The target is ribonuclease P protein component 2, from a Methanosarcinales archaeon.

Target sequence: MVMRLLPSLRERRRYLAFEMLSENAITRRDFNRELERGALSLLGDSGASECRMSLLLFDGAQGKGRGWGIIRCVHTHTLETRAAIATICEVGGSRVAVRVIGTSGTVKGAKRFFD

Starting minibinder: DPYDLLWIVAKKEKEKGVDYDDEIVVEIIEEQWEKLGENGDLEKIADQIIEVAAKGYSNDKFYEELKKIVENQ

Modelled complex:
Amino acid sequence: MVMRLLPSLRERRRYLAFEMLSENAITRRDFNRELERGALSLLGDSGASECRMSLLLFDGAQGKGRGWGIIRCVHTHTLETRAAIATICEVGGSRVAVRVIGTSGTVKGAKRFFD
Amino acid sequence: DPYDLLWIVAKKEKEKGVDYDDEIVVEIIEEQWEKLGENGDLEKIADQIIEVAAKGYSNDKFYEELKKIVENQ
Repeated sequence: MVMRLLPSLRERRRYLAFEMLSENAITRRDFNRELERGALSLLGDSGASECRMSLLLFDGAQGKGRGWGIIRCVHTHTLETRAAIATICEVGGSRVAVRVIGTSGTVKGAKRFFD
Repeated sequence: DPYDLLWIVAKKEKEKGVDYDDEIVVEIIEEQWEKLGENGDLEKIADQIIEVAAKGYSNDKFYEELKKIVENQ
């Protein structure tokens, strides 16, 4: 009980659902690296750290051309996180187009954007 | 990657129509990161998580059962 409530209550989170168009299949590792690189370039070390970004779910367009994912951040830094995502236009030599399609306060809510 | 577990569980949730609190699975992954990265048969672990989720436990009980699953790997 207590353990579950404390982490959730101490940090309010936002979950950003995104779609990705890609020429090729994209690995989670390569996408995450580009996300981190974009965040550092745009926001600096301190700004990137304050977002507390985590790539939770990621489908790298294994089904051809269209992937998706969910990124977690703290609620006060959703705009910065969206901006970092917007810097991603190429992953591992493959051109990509990434678009945030919704934001939710829960993972389940974010997953519904892909229904 | 330990977050692969979350993806596998999400797939099985959709296939089987089981309801659970995703944040609890994320908490387990983040707490047990090293164990999941080194030793994980993530498909097997995901099956076990879904089996427990199907029992309809409270969130606290669900967390404790998931913790046991991963600790016993």

Every structure and outcome here is a prediction, with no measured affinity behind it.

Q: The binder's Val26, in helix 2, only grazes the target's Arg72. What comes of editing valine 26 to tryptophan?

A: Computed binding goes down sharply, and the starting design remains the baseline. No reliable pose emerges, perhaps because the large indole ring cannot fit where the small valine sits.

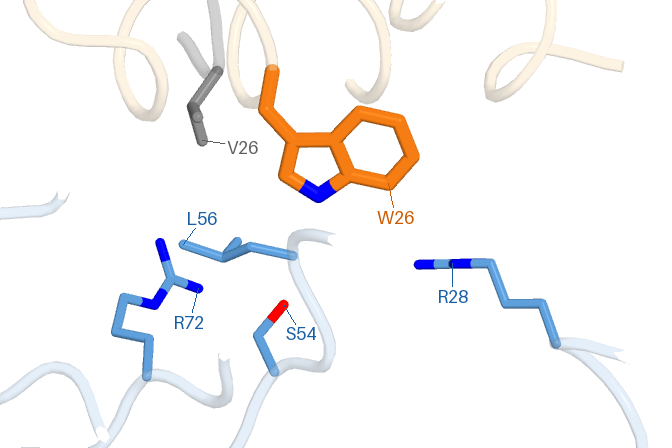
Valine 26 to tryptophan near target Arg28, Ser54, Leu56 and Arg72, with the old side chain gray, the new one orange and target residues blue. In every panel, a dashed line is a polar contact in that particular model; the text counts only contacts that most of the models share.

Q: Asn59, in the binder's helix 4, has no lasting contact with the target. What does asparagine 59 to aspartate do?

A: Computed binding holds about level, and the baseline stands. The aspartate also finds no partner, so its charge probably goes unused.

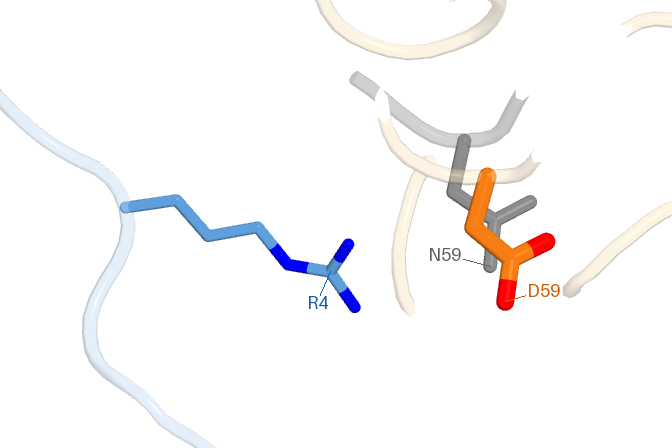
Asparagine 59 to aspartate, with target Arg4.

Q: In helix 1, the binder's Tyr3 rests against the target's Arg28 and Leu56. How does tyrosine 3 to phenylalanine fare?

A: It is a poorer predicted binder and is set aside. The ring keeps the target's Leu56 but trades Arg28 for Ser54. Only a hydroxyl is missing, which suggests that this group helps seat the ring in its partly polar surroundings.

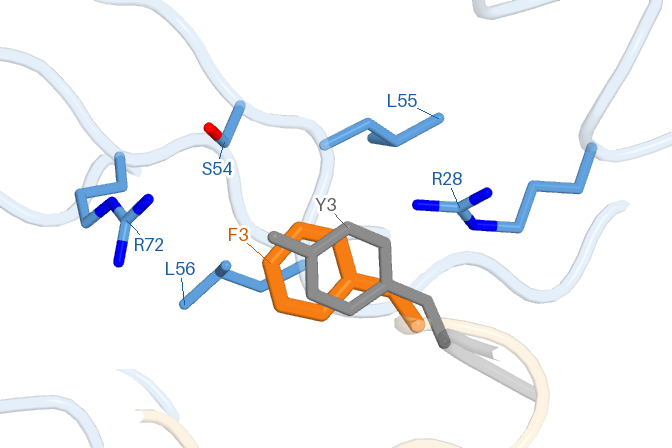
Tyrosine 3 to phenylalanine, with target Arg28, Ser54, Leu55, Leu56 and Arg72.

Q: The binder's Lys67, in helix 4, makes no consistent target contact. What follows from lysine 67 to methionine?

A: Computed binding goes up, and this becomes the baseline. Met67 stays clear of the target too, though the binder's Tyr63 gains a contact with target Val2. The effect may be indirect; the contacts do not settle it.

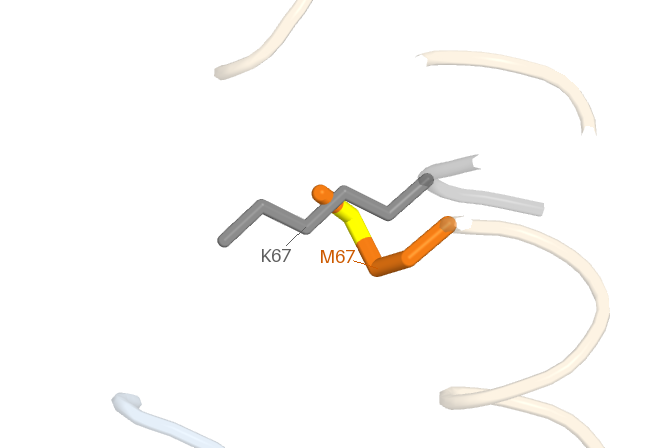
Lysine 67 to methionine, with no target residue close enough to draw.

Q: This round returns to the binder's Tyr3, lying against target Arg28 and Leu56. What about tyrosine 3 to serine?

A: The variant is a far poorer predicted binder, with no dependable pose, and is dropped. Serine offers a hydroxyl without a ring. Taken with the phenylalanine result, this suggests that the site wants both tyrosine's bulk and its polar tip.

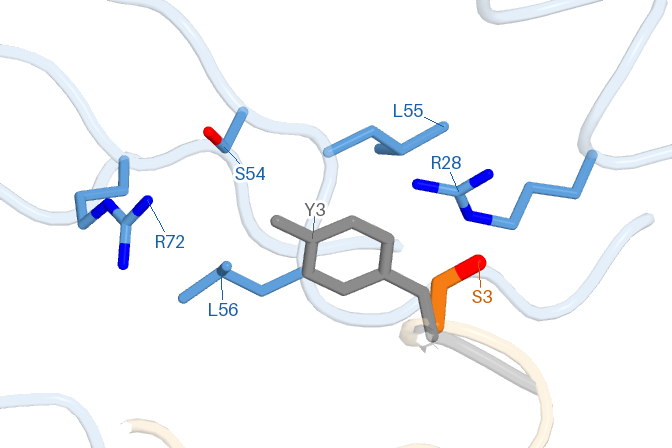
Tyrosine 3 to serine, laid onto the earlier design's pose, with target Arg28, Ser54, Leu55, Leu56 and Arg72.

Q: Asp19, in a binder loop, forms a salt bridge with the target's Lys108. What happens with aspartate 19 to glutamate?

A: Computed binding hardly moves, so the baseline stays. The longer acid loses the bridge, and binder Tyr63 leaves target Val2. The bridge may be dispensable because the binder's Asp22 also pairs with that lysine.

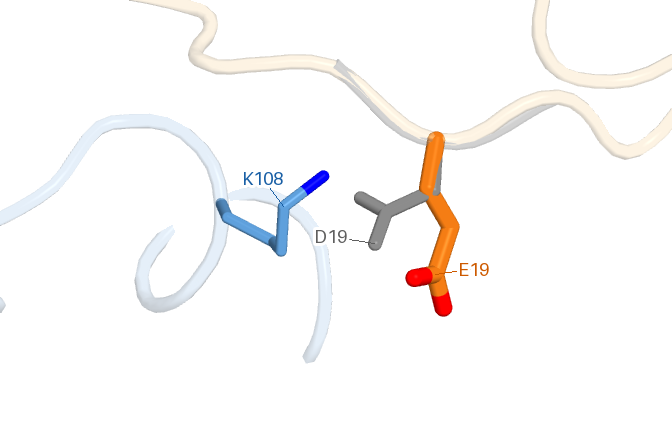
Aspartate 19 to glutamate, with target Lys108.

Q: The binder's Glu27, in helix 2, makes a salt bridge with target Arg4. Where does glutamate 27 to leucine lead?

A: Computed binding goes down, and the edit is discarded. Leucine holds no steady contact, so a charge pair seems to be lost with no hydrophobic packing in return.

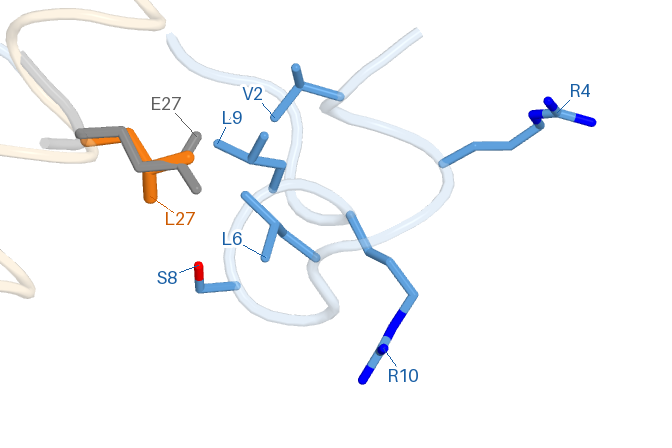
Glutamate 27 to leucine, with target Val2, Arg4, Leu6, Ser8, Leu9 and Arg10.

Q: Further along helix 2, the binder's Glu30 forms a salt bridge with target Arg72. What is the effect of glutamate 30 to isoleucine?

A: This is a much poorer predicted binder, leaving the baseline in place. The complex has no trustworthy pose. A branched hydrocarbon cannot balance arginine's charge, which is the likely cost.

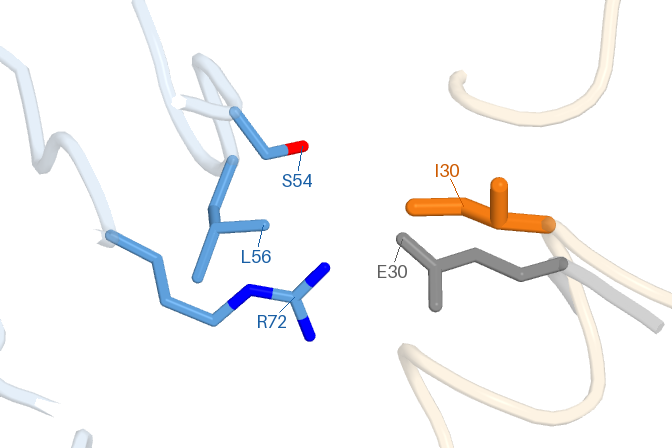
Glutamate 30 to isoleucine, with target Ser54, Leu56 and Arg72.

Q: Tyr63, in the binder's helix 4, leans on target Val2. How does tyrosine 63 to methionine turn out?

A: Computed binding is about the same, and the edit is not kept. Methionine merely brushes target Arg4, suggesting that the ring's contact with the target's N-terminal loop contributes little.

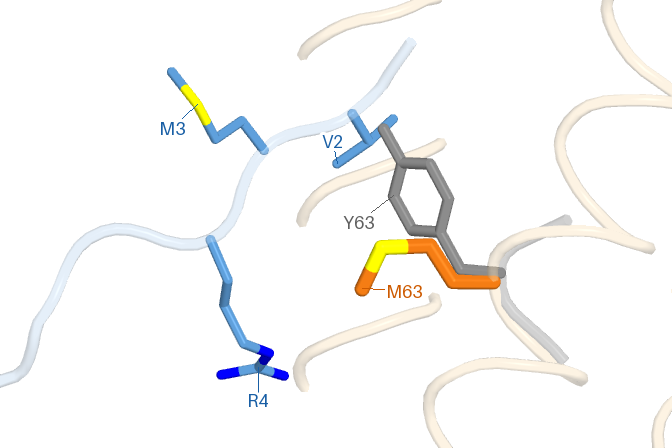
Tyrosine 63 to methionine, with target Val2, Met3 and Arg4.

Q: The binder's Ile24, in helix 2, just reaches target Arg4. What does isoleucine 24 to tyrosine bring?

A: Down goes computed binding, and the baseline holds. The ring lies against target Pro7, while binder Tyr63 loses target Val2. The extra bulk may displace the target's N-terminal loop, outweighing the new contact.

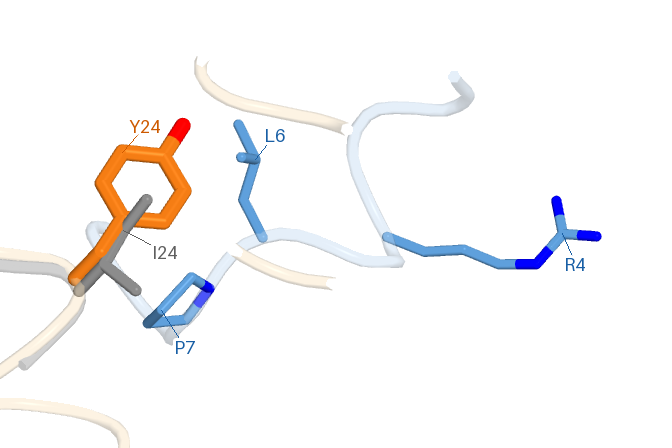
Isoleucine 24 to tyrosine, with target Arg4, Leu6 and Pro7.

Q: Consider again the binder's Val26, in faint contact with target Arg72. What comes of valine 26 to isoleucine?

A: The result is a better predicted binder and the new baseline. Ile26 nestles against Leu56 in a target strand. One added carbon apparently fills a hydrophobic gap that is too tight for tryptophan.

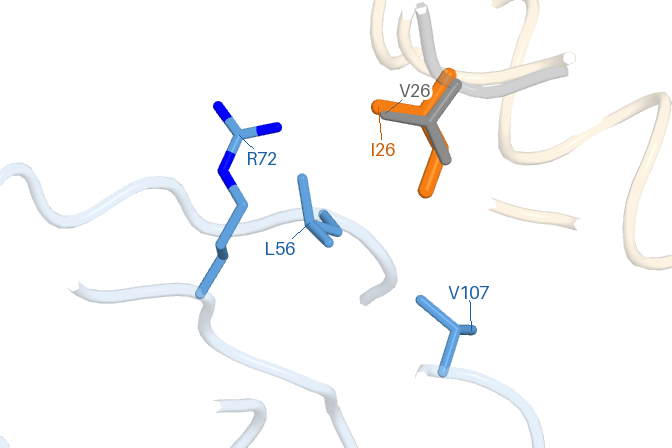
Valine 26 to isoleucine, with target Leu56, Arg72 and Val107.

Q: Glu64, in the binder's helix 4, skims target Val2. What does glutamate 64 to glutamine do?

A: Computed binding is essentially unchanged, as is the baseline. Glutamine has no stable contact, though binder Tyr63 picks up target Met3. With no salt bridge to lose, the charge here probably matters little.

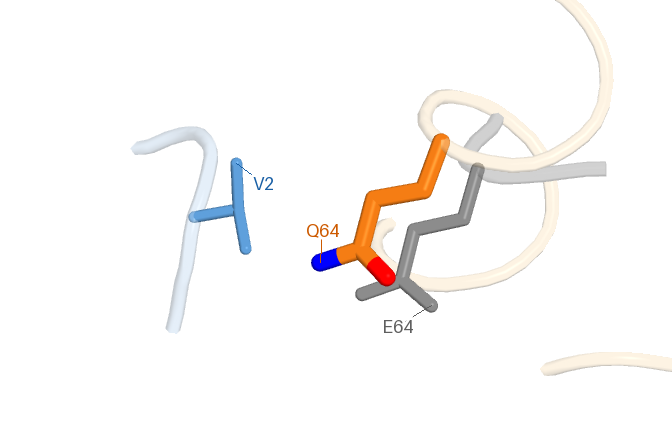
Glutamate 64 to glutamine, with target Val2.

Q: The binder's Ala10, in helix 1, sits against target Leu57. How does alanine 10 to tyrosine fare?

A: Computed binding goes up, and the edit joins the baseline. Tyr10 keeps the target's Leu57 and reaches its Trp68 and Lys111. An aromatic ring suits leucine, tryptophan and lysine's hydrocarbon stem, so it likely covers surface that alanine leaves open.

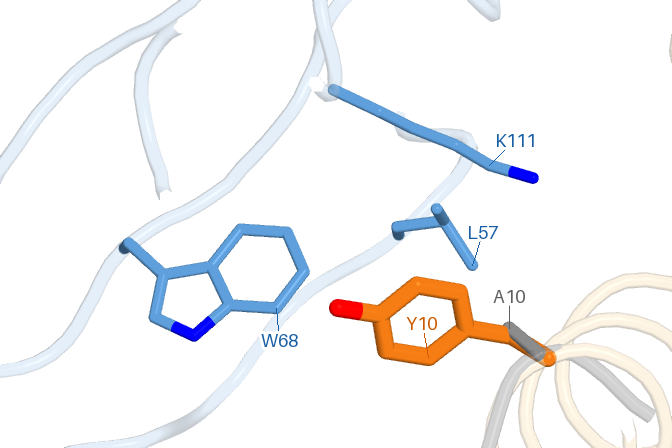
Alanine 10 to tyrosine, with target Leu57, Trp68 and Lys111.

Q: In this baseline, the binder's Tyr63 rests on target Arg4. What happens with tyrosine 63 to alanine?

A: The variant is neither a better nor a poorer predicted binder to any clear degree, and is not adopted. Alanine loses touch with the target. As with methionine, the ring appears expendable.

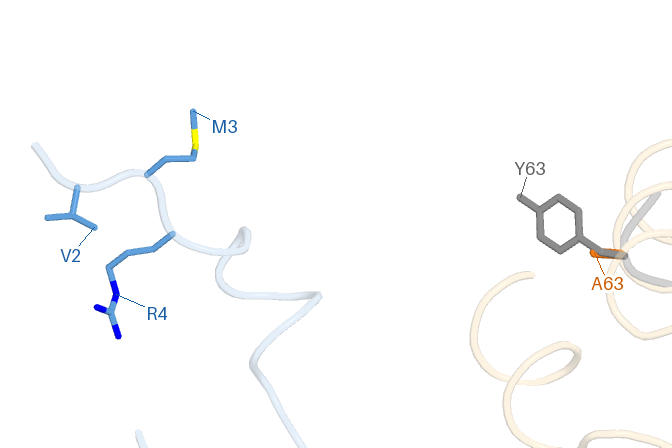
Tyrosine 63 to alanine, with target Val2, Met3 and Arg4.

Q: Trp7, in the binder's helix 1, spreads across target Leu57, Phe58, Asp59 and Trp68. What follows from tryptophan 7 to asparagine?

A: It makes a poorer predicted binder, so tryptophan stays. Asn7 still touches the target's Leu57 and hydrogen-bonds to the backbone of its Leu56 and Phe58. Binder Tyr3 gains hydrogen bonds to target Ser54 and Arg72, but binder Ile26 loses target Leu56. The new polar bonds apparently cannot repay the lost hydrophobic cover.

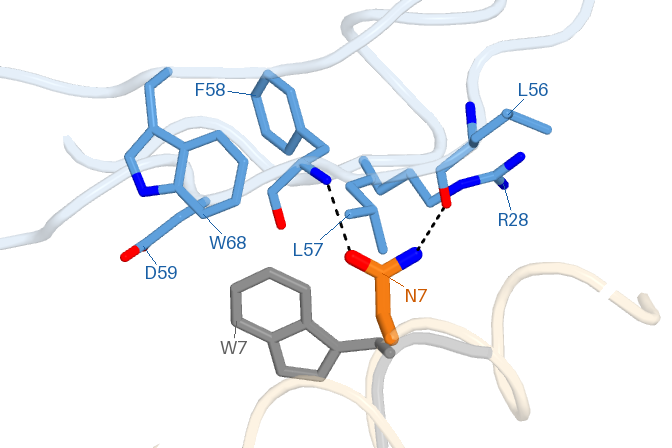
Tryptophan 7 to asparagine, with target Arg28, Leu56, Leu57, Phe58, Asp59 and Trp68.

Q: The binder's Glu30 still pairs with target Arg72. What about glutamate 30 to valine?

A: Computed binding goes down, and the glutamate is retained. Valine makes no lasting contact. Binder Glu23 leaves target Val107 to pair with target Arg13 and Arg72, while binder Glu27 pairs with target Arg4. These rearranged bridges do not seem to compensate, and both hydrophobic replacements point to a need for an acid at position 30.

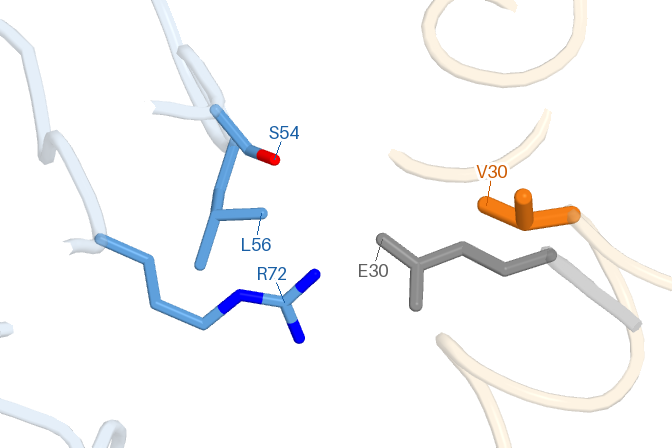
Glutamate 30 to valine, with target Ser54, Leu56 and Arg72.

Q: Asp60, in the binder's helix 4, now only grazes target Arg4. Where does aspartate 60 to alanine lead?

A: Computed binding stays roughly where it is, and the baseline carries on. Alanine does not engage the target, and so marginal a contact is presumably cheap to lose.

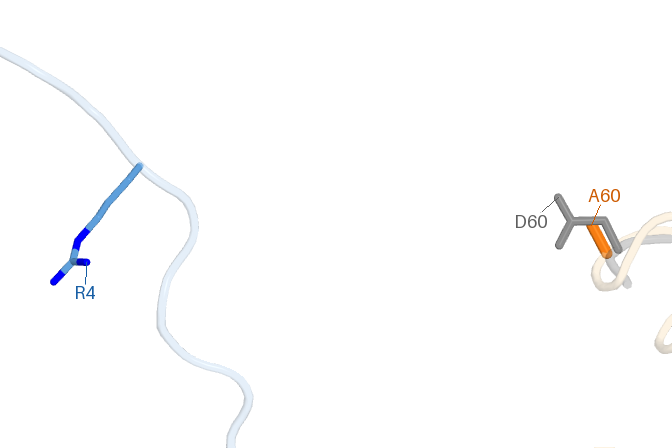
Aspartate 60 to alanine, with target Arg4.

Q: The binder's Leu6, in helix 1, presses against target Leu56 and Leu57. What is the effect of leucine 6 to alanine?

A: This one is a poorer predicted binder and is left behind. Alanine scarcely reaches either leucine, probably leaving a hollow in the hydrophobic interface.

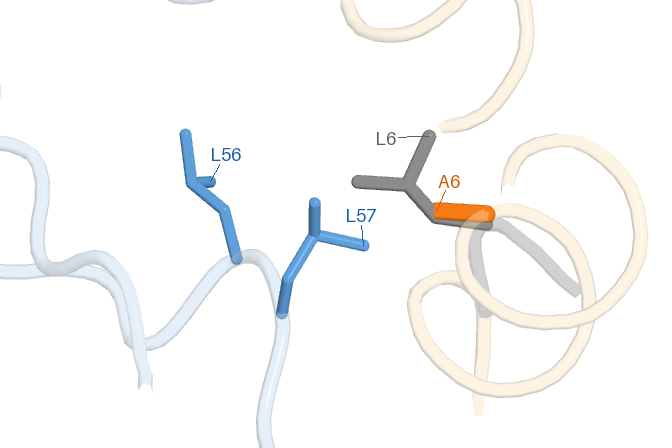
Leucine 6 to alanine, with target Leu56 and Leu57.

The best design overall carries lysine 67 to methionine, valine 26 to isoleucine and alanine 10 to tyrosine. It is a far better predicted binder than the start, with a confidently modelled interface.

Final sequence: DPYDLLWIVYKKEKEKGVDYDDEIVIEIIEEQWEKLGENGDLEKIADQIIEVAAKGYSNDKFYEELMKIVENQ

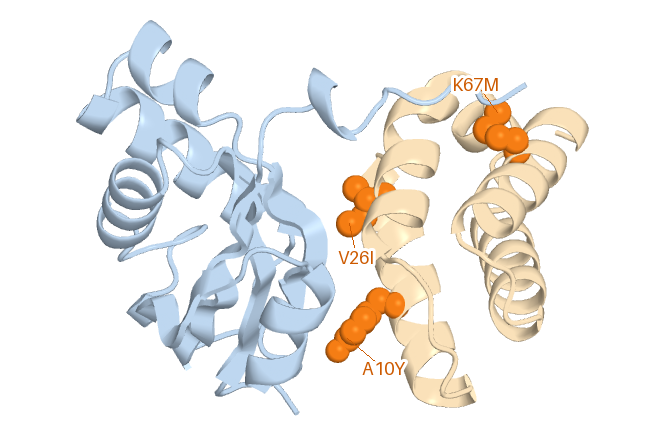
The whole final complex, with the target pale blue, the binder pale orange and side chains that differ from the start as orange spheres.

The predictions favor close hydrophobic cover of the target's Leu56, Leu57 and Trp68. On the binder, that means tyrosine at position 3, leucine at 6, large aromatics at 7 and 10, and a medium branched side chain at 26. Methionine at 67 is also favored, for reasons that remain unclear.

Around this patch, the predictions favor acids facing the target's basic residues: binder Glu30 toward Arg72, and binder Glu27 toward the N-terminal arginines, with Arg10 its final partner. The binder's Asp1 also pairs with target Arg28, its Glu13 and Asp22 with target Lys111, and its Glu23 rests on target Tyr15 and Val107, though no round tests these positions. Binder positions 19, 59, 60, 63 and 64 tolerate the edits tried. The predictions argue against shrinking the binder's side chains at 3, 6 or 7, putting bulky rings at 24 or 26, and replacing the acids at 27 or 30 with hydrocarbons.